The target is a stress responsive alpha/beta barrel protein from Actinomycetes.

Target sequence: MISHLAVFRWHDDVDPADVERLCAALATLPAQIPELASYRFGPDLGLRAGNADFGVLAQLPDAAAVATYLDHPAHQDVVRTFTSVMVAQRATVQFVSG

Starting antibody Fv, numbered sequentially along each chain: VH: QVQLTESGPGLVAPSQSLSITCTVSGFSLTDYAMHWVRQPPGKGLEWLVVIYKKGKTYYNSALKSRLSISKDNSKSQVFLKMNSLQTDDTAMYYCARRLSSGYWGQGTTLTVSS VL: DIELTQSPATLSVTPGDSVSLSCRASQSVDRRFHWYQQKSHESPRLLIKYADQLESGIPSRFSGSGSGTDFTLSINSVETEDFGMYFCQQGHSKQNTFGGGTKLEIK

Structure prediction before any mutation:
Amino acid sequence: MISHLAVFRWHDDVDPADVERLCAALATLPAQIPELASYRFGPDLGLRAGNADFGVLAQLPDAAAVATYLDHPAHQDVVRTFTSVMVAQRATVQFVSG
Amino acid sequence: QVQLTESGPGLVAPSQSLSITCTVSGFSLTDYAMHWVRQPPGKGLEWLVVIYKKGKTYYNSALKSRLSISKDNSKSQVFLKMNSLQTDDTAMYYCARRLSSGYWGQGTTLTVSS
Amino acid sequence: DIELTQSPATLSVTPGDSVSLSCRASQSVDRRFHWYQQKSHESPRLLIKYADQLESGIPSRFSGSGSGTDFTLSINSVETEDFGMYFCQQGHSKQNTFGGGTKLEIK
């Protein structure tokens, strides 16, 4: 099982309505991308100074499934509509998980 | 239900200072950036300044030495101050919530006349 | 500063015509780029955000395209209520800028 973790910092002008629409769009992906074993995402809770603004955690069975997810038209539509104009900084990592 | 209303002095003499207030309702200033934009009569739009939700500010570089912006989140008010007014500062002054959100006030006219 | 150059300055058309308005940025603004309409004696109205996203309540005859430096606002079958000024705006840099405007007027 592979975890794909993305962490975002927003542009300063991103507002709560933008984040809400992104969450609604991300919520539609598991039904469209059966390779997703689990899919969790949400805004940072603000528990510590210096945290990023948003996280996405996808779990997939193998590297081929990671590629299928990242290149999936539904995922690319979410990226084009939302994250491409909202994200100022991003970090991603894929690691082996249970 | 989102409303933005500008209020200001209307007429000011050259070399004096402008102070205008944007009063907002239907949203919190802790969630949105606020902008000031002006429009001289018969001319285009000129962006002046932004104050972001956490208080960071950026100013039009040509006007930076004369402008300041502040806000009072608890009163739902944003304040624009401009010093050393000249006749070419005559314009309609608008406040706007984050420019891509589409909410603008009706504007308040400033006339700078000797 | 990122300069936005709108062309043409004036566009004279008959209702029913389809038109395109151009805006060119001096540096890439990616898709953090917006289009506004301003009718006489009114505040600006947002039409298109992020280059191609139609704002709620705006008629579907309006569309936007482009990325980077070259952007187009298209109006399919101009209606009489569409005459007025059109401004482009970039929010990519810390210095927000507007274009000089295109006047859409009746021929």

All structures and binding outcomes here were predicted by computation, and none was measured.

## Step 1: Light Y50E/Q53L

The light CDR-L2 replacements Y50E/Q53L were predicted to be harmful compared with the starting design, which remained the reference, the best design so far. Light Tyr50 had rested against target Val85, and glutamate kept that contact, although a charged group is a less natural partner for valine. Light Gln53 had formed a hydrogen bond with the backbone of target Thr81, whereas leucine could only lie against it. Light Arg31 also lost its hydrogen bond to target Ser84. The missing bonds may explain the decline, but neither replacement was tested alone.

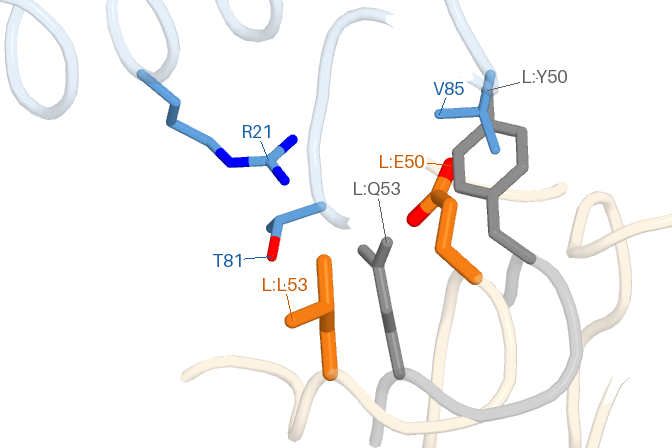
Light Y50E/Q53L near target Arg21, Thr81 and Val85, with old side chains in gray, new ones in orange and target residues in blue. In every panel, a dashed line is a polar contact in that particular model; some don't hold up in repeat predictions, and the text doesn't count them.

## Step 2: Light Y50G/D52E

Light Y50G/D52E underperformed the reference in silico. Glycine, lacking a side chain, only grazed target Val85, while light Glu52 preserved the aspartate's salt bridge to target Arg80. Light Lys49 gained a salt bridge to target Asp18, but light Arg31 lost its hydrogen bonds to target Arg80 and Ser84 and its contact with Val85. Removing the ring may have loosened this patch, though the longer acid could also have disturbed it.

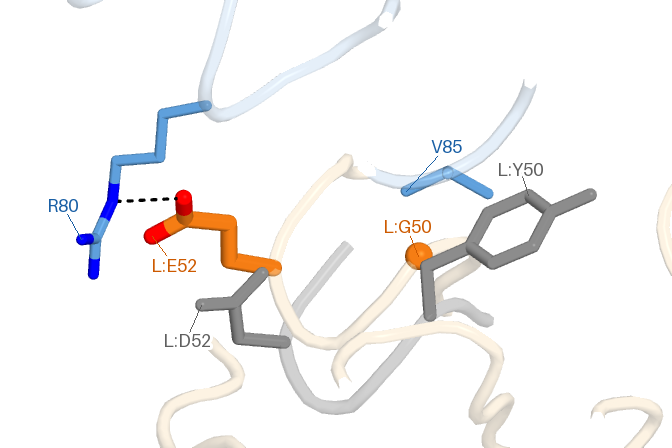
Light Y50G/D52E beside target Arg80 and Val85.

## Step 3: Heavy R98K, light F33L

Heavy R98K with light F33L was predicted to be harmless, bringing no clear gain, and was not kept. In CDR-H3, heavy Arg98 had formed salt bridges with target Asp15 and Asp18 and a hydrogen bond to the backbone of Asp13, while sitting near the like-charged target Arg21. Lysine kept the salt bridges but lost both the hydrogen bond and the close approach to that arginine, possibly an even trade. Light position 33 made no lasting target contact with either side chain.

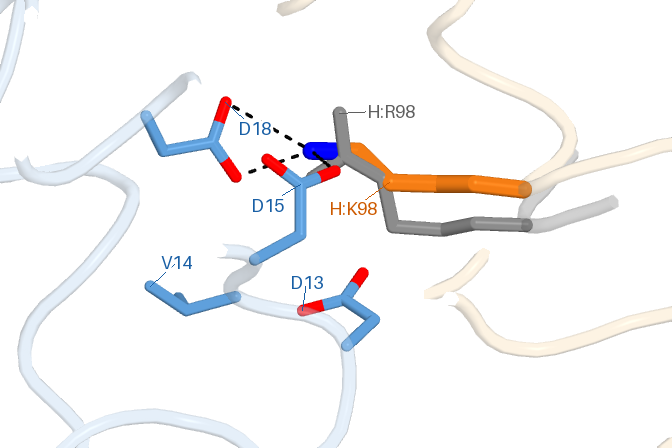
Heavy R98K with target Asp13, Val14, Asp15 and Asp18.

## Step 4: Heavy R98Y, light R31N

Combining heavy R98Y with light R31N left predicted binding about level, so the reference stood. The tyrosine gave up the salt bridges and lay along target Asp13 through Pro16, while heavy Asp31, Tyr32 and Tyr52 lost contacts with that stretch. Light Asn31, in CDR-L1, merely brushed target Ser84 and Val85, without the arginine's hydrogen bonds. The ring's broad contact may have offset these losses. In this combination, at least, neither arginine was indispensable.

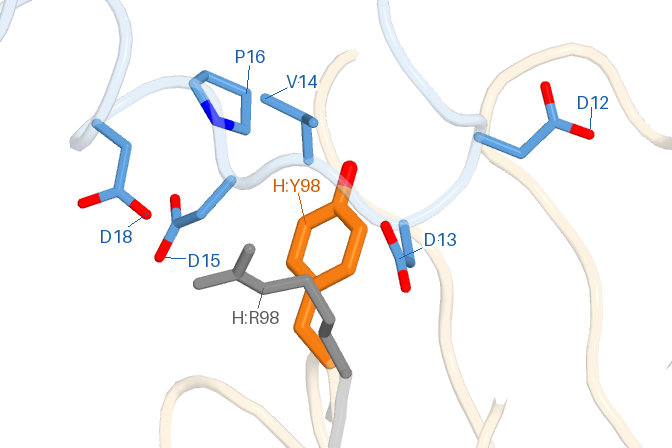
Heavy R98Y alongside target Asp12 through Pro16 and Asp18.

## Step 5: Light G91S/N96Y

Light G91S/N96Y, both in CDR-L3, outperformed the starting design in silico and became the new reference. Neither original residue had made sustained contact with the target, and both new ones just reached target Asp13. Such faint contacts hardly explain the gain. The larger side chains may have filled space or steadied the loop, but their separate contributions were unknown.

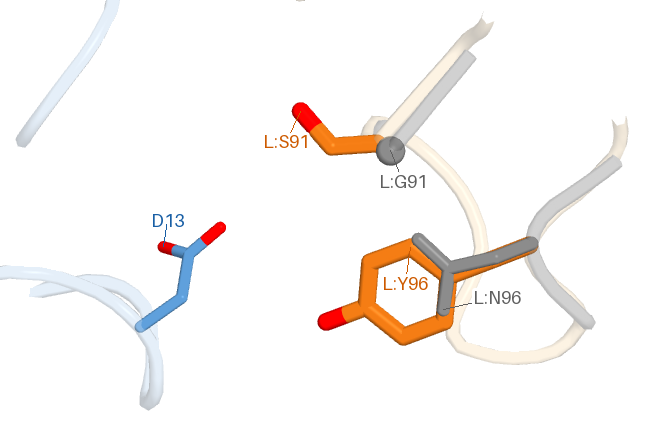
Light G91S/N96Y near target Asp13.

## Step 6: Heavy D31T

Heavy D31T, in CDR-H1, was predicted to be harmless but no improvement, and was set aside. The aspartate had leaned on target Pro16, which threonine only skimmed. Heavy Lys56 gained a salt bridge to target Asp12, while heavy Lys53 lost its hydrogen bond to the backbone of target Val14. These shifts may have balanced, and the acid at heavy position 31 seemed dispensable.

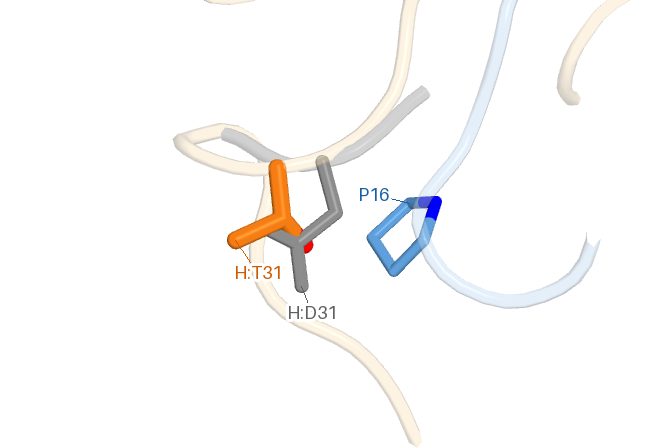
Heavy D31T next to target Pro16.

## Step 7: Heavy D31N, light R32S

The pairing of heavy D31N and light R32S underperformed in silico. The asparagine preserved the contact with target Pro16, so the visible losses lay in CDR-L1. Light Arg32 had linked separate parts of the target, touching His11 and Val85, forming a salt bridge with Asp13 and donating a hydrogen bond to the Val85 backbone. Serine kept none of this, and neighboring light Arg31 lost its hold on target Ser84 and Val85.

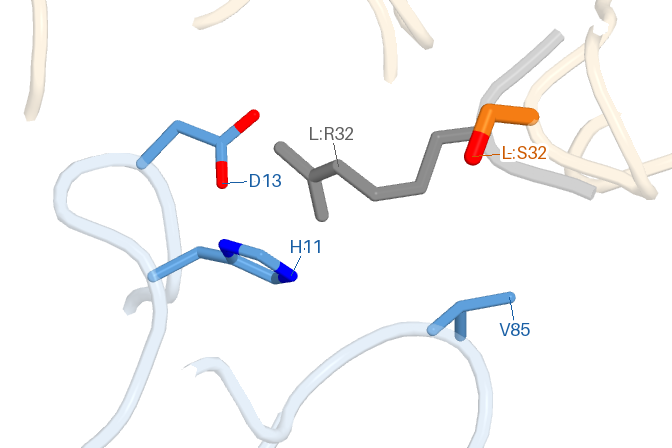
Light R32S with target His11, Asp13 and Val85.

## Step 8: Light R31D

On its own, light R31D was predicted to be harmful. Charge alone would have suggested otherwise, since light Arg31 sat close to target Arg80. Yet it also lay against target Arg80 and Val85 and formed hydrogen bonds with the Arg80 backbone and with Ser84. The short aspartate retained only a glancing contact with target Val85, and light Asp52 lost its salt bridge to target Arg80. The arginine's reach and hydrogen bonds apparently outweighed the repulsion.

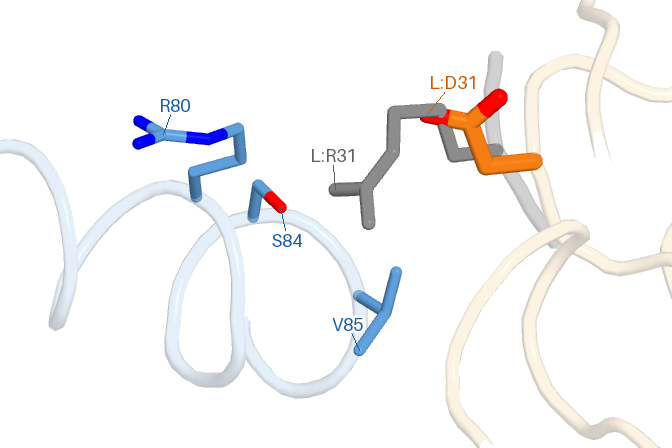
Light R31D facing target Arg80, Ser84 and Val85.

## Step 9: Light R32S

Light R32S alone also underperformed the reference in silico. The contacts with target His11, Asp13 and Val85 vanished again, and light Arg31 slipped off target Val85. This replacement was therefore sufficient for a decline like that in step 7, probably because serine has neither the length to span the site nor the charge to pair with an aspartate.

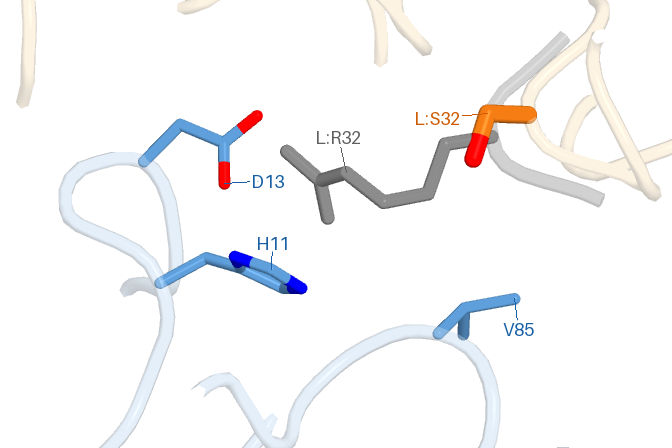
Light R32S near target His11, Asp13 and Val85.

## Step 10: Heavy Y52V

In CDR-H2, heavy Y52V made little predicted difference and was not adopted. The tyrosine had lain against target Asp12 and Asp13, whereas the smaller valine reached only Asp12. The ring's additional contact seemed to contribute little.

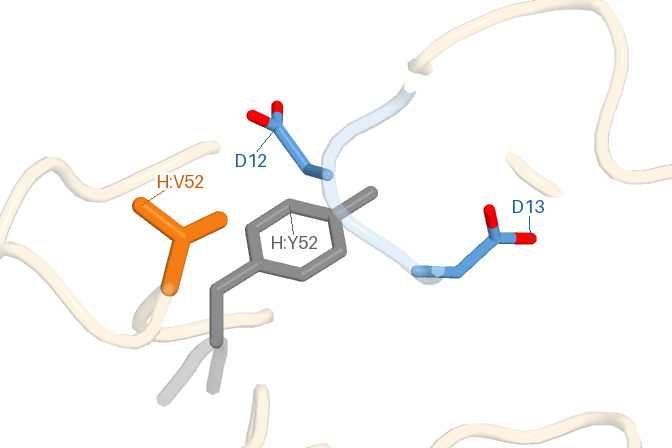
Heavy Y52V beside target Asp12 and Asp13.

## Step 11: Heavy K53R, light R31I

Together, heavy K53R and light R31I were predicted to be harmful. Heavy Arg53 kept the positive charge but not the lysine's hydrogen bond to the backbone of target Val14. Light Ile31 offered a nonpolar partner for target Val85, yet its side chain could not form hydrogen bonds with target Arg80 or Ser84. As in step 8, the salt bridge between light Asp52 and target Arg80 disappeared. Losses on either chain could have been responsible.

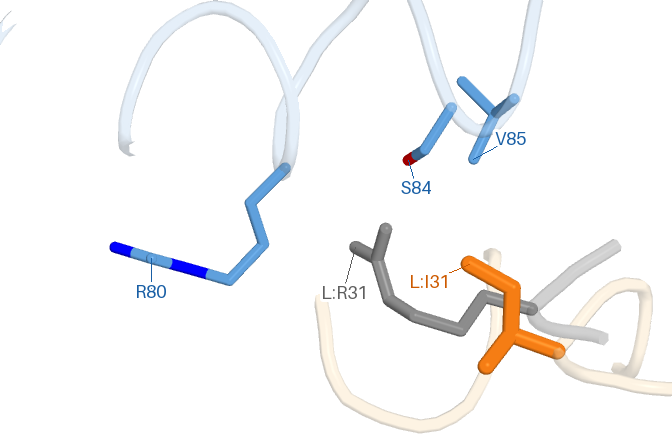
Light R31I with target Arg80, Ser84 and Val85.

## Step 12: Light R31K/K94I

Light R31K/K94I underperformed in silico. Despite its matching charge, light Lys31 made only faint contact with target Val85, perhaps because lysine lacks arginine's broad, flat hydrogen-bonding tip. In CDR-L3, isoleucine removed the salt bridge from light Lys94 to target Asp12, and heavy Lys53 also lost its bond to target Val14. The cost could not be assigned to one replacement.

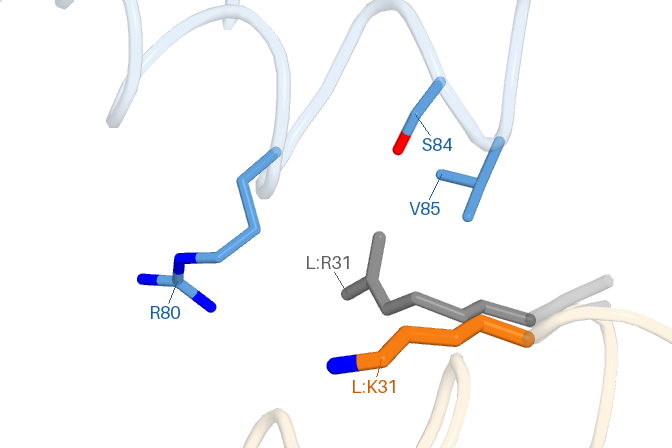
Light R31K near target Arg80, Ser84 and Val85.

## Step 13: Heavy Y52K, light R32G

Heavy Y52K with light R32G was predicted to be very harmful. The complex could not be placed reliably, so no new contacts could be read. Glycine removed the arginine that had linked target Asp13 and Val85, a likely contributor given step 9. Lysine near target Asp12 and Asp13 might have looked attractive, but it did not rescue the pair, and its own effect remained unknown.

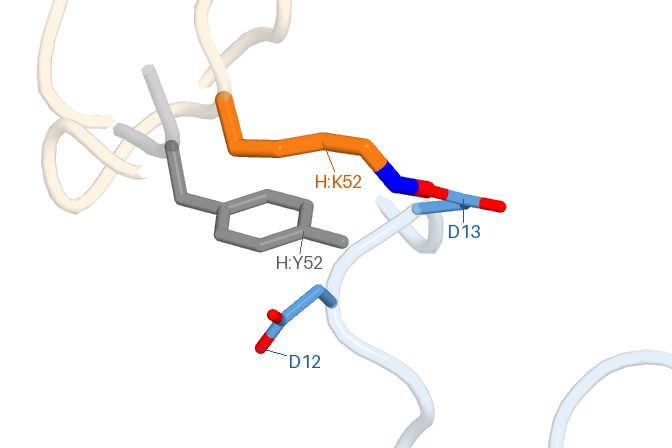
Heavy Y52K with target Asp12 and Asp13.

## Step 14: Heavy Y52E

Heavy Y52E was predicted to be helpful and joined light G91S/N96Y in the reference. The glutamate lost the tyrosine's contact with target Asp13 and sat against target Asp12, an apparently unfavorable meeting of like charges. Heavy Asp31, Tyr32 and Lys53 lost their contacts with target Pro16, Asp15 and Val14, respectively, while light Lys49, in the framework, gained a salt bridge to target Asp18. A shift in the overall fit may have helped, but the local contacts did not explain the gain.

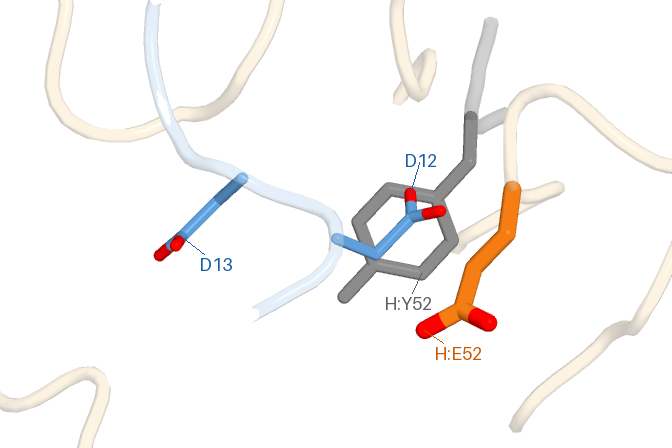
Heavy Y52E near target Asp12 and Asp13.

## Step 15: Heavy E52Y, light F33L

The reversal heavy E52Y, combined with light F33L, underperformed the new reference by a wide margin in silico. The earlier contacts of heavy Tyr52, Asp31, Tyr32 and Lys53 returned, and the salt bridge from light Lys49 to target Asp18 was lost. Light Leu33 again stayed clear of the target, though an indirect effect could not be excluded. The result agreed with step 14 and showed that a more extensive set of contacts need not mean better predicted binding.

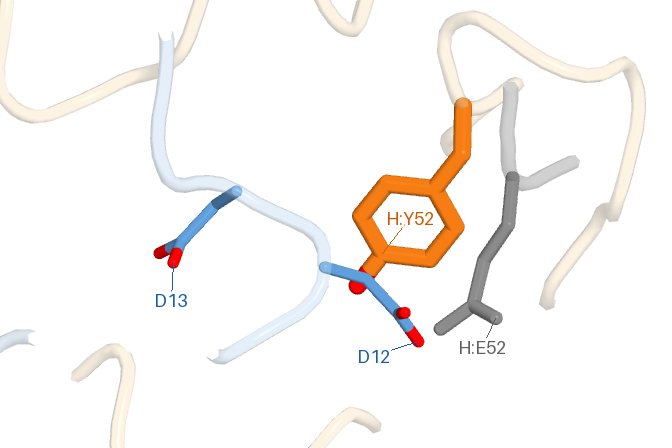
Heavy E52Y beside target Asp12 and Asp13.

## Step 16: Heavy D31W/R98L

Heavy D31W/R98L outperformed the reference in silico, and both replacements were carried forward. Neither new side chain made lasting target contact, and leucine gave up the arginine's salt bridge to target Asp15 and hydrogen bond to the Asp13 backbone. Other residues engaged instead: heavy Leu99 settled against target Asp13, while heavy Lys53 and Ser101 formed hydrogen bonds through their backbones with target Asp12 and Asp15, respectively. The heavy loops may have fitted this acidic stretch better, although neither replacement could be credited alone.

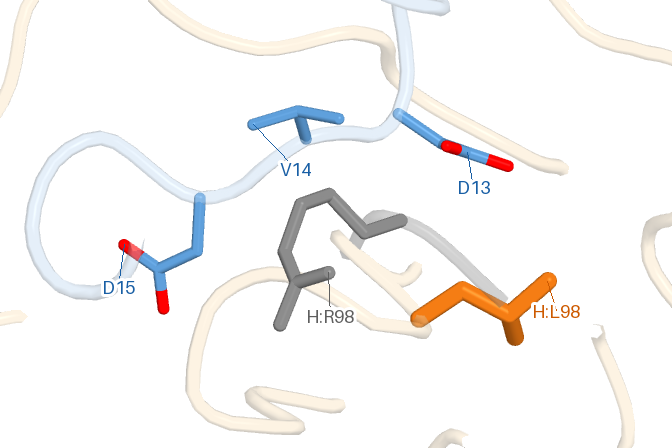
Heavy R98L with target Asp13, Val14 and Asp15.

## Step 17: Heavy L99Y, light R32A

A large decline was predicted for heavy L99Y with light R32A, making the pair strongly harmful in silico. No trustworthy arrangement of the complex emerged. Both original residues had contacted target Asp13, and alanine could not supply the arginine's salt bridge or span to target Val85. This fitted the earlier losses at light position 32, though the bulkier tyrosine may have added to the damage.

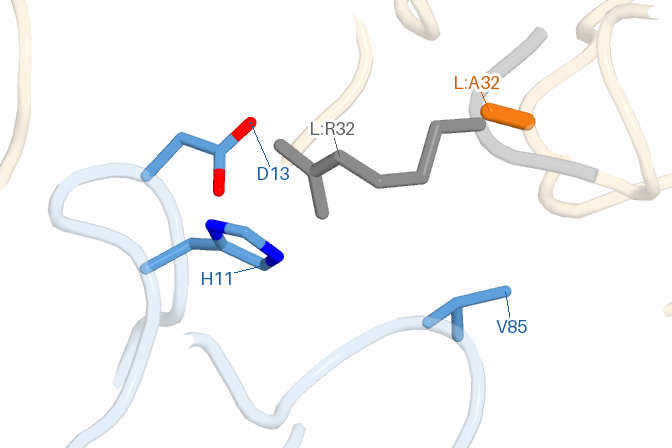
Light R32A near target His11, Asp13 and Val85.

## Step 18: Light R31M/Y96H

Light R31M/Y96H was predicted to be harmful and was discarded. Methionine is long and flexible, but it only grazed target Val85 and could not reproduce the arginine's hydrogen bonds to target Arg80 and Ser84. Light His96 brushed target Asp13 much as tyrosine had. The contacts pointed toward light position 31, without ruling out a cost from the smaller ring.

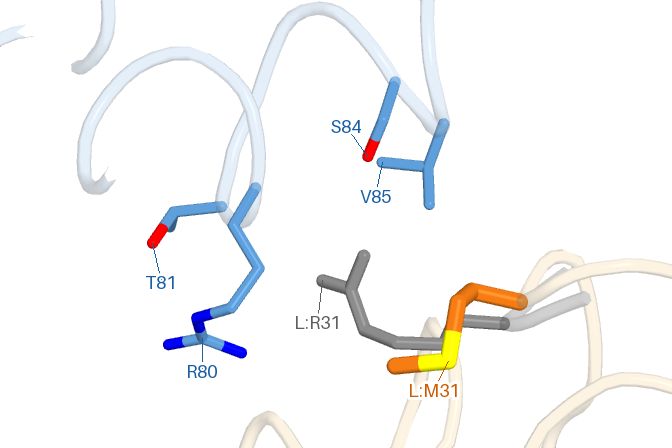
Light R31M with target Arg80, Thr81, Ser84 and Val85.

## The final design

The best design came from step 16 and carried heavy D31W/Y52E/R98L and light G91S/N96Y. It far outperformed the starting design in silico, and its interface was predicted with confidence.

Final sequence: VH: QVQLTESGPGLVAPSQSLSITCTVSGFSLTWYAMHWVRQPPGKGLEWLVVIEKKGKTYYNSALKSRLSISKDNSKSQVFLKMNSLQTDDTAMYYCARLLSSGYWGQGTTLTVSS VL: DIELTQSPATLSVTPGDSVSLSCRASQSVDRRFHWYQQKSHESPRLLIKYADQLESGIPSRFSGSGSGTDFTLSINSVETEDFGMYFCQQSHSKQYTFGGGTKLEIK

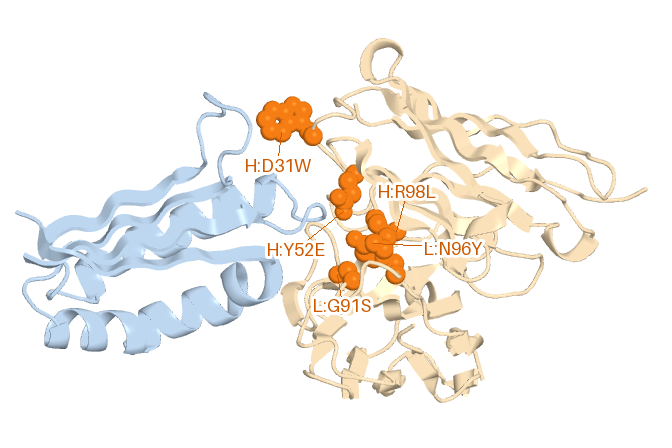
The whole final complex, with the target in pale blue, the binder in pale orange and side chains that differ from the start as orange spheres.

## What the target wanted from a binder

Above all, the predictions favored arginine at light position 32, long and charged enough to join target Asp13 in its loop to Val85 in a helix. Every design with a small residue there fared worse. They also favored light Arg31 for its hydrogen bonds to target Arg80 and Ser84. Aspartate was harmful there, and only asparagine, paired with heavy R98Y, held level. Nearby, the preferred arrangement kept an aromatic light Tyr50 against target Val85, an acidic light Asp52 opposite target Arg80 and a polar light Gln53 at the target Thr81 backbone, although these were tested only in pairs.

Along the target's acidic stretch, the predictions favored heavy Glu52 near Asp12, nonpolar heavy Leu99 against Asp13, hydrogen bonds from heavy Lys53 and Ser101, and salt bridges from light Lys49 to Asp15 and Asp18. Light Ser91 with Tyr96, and heavy Trp31 with Leu98, helped as pairs despite little direct contact. The choices to avoid were shortening light Arg32, stripping hydrogen-bonding groups from the patch facing target Arg80 to Val85, and selecting replacements by charge alone.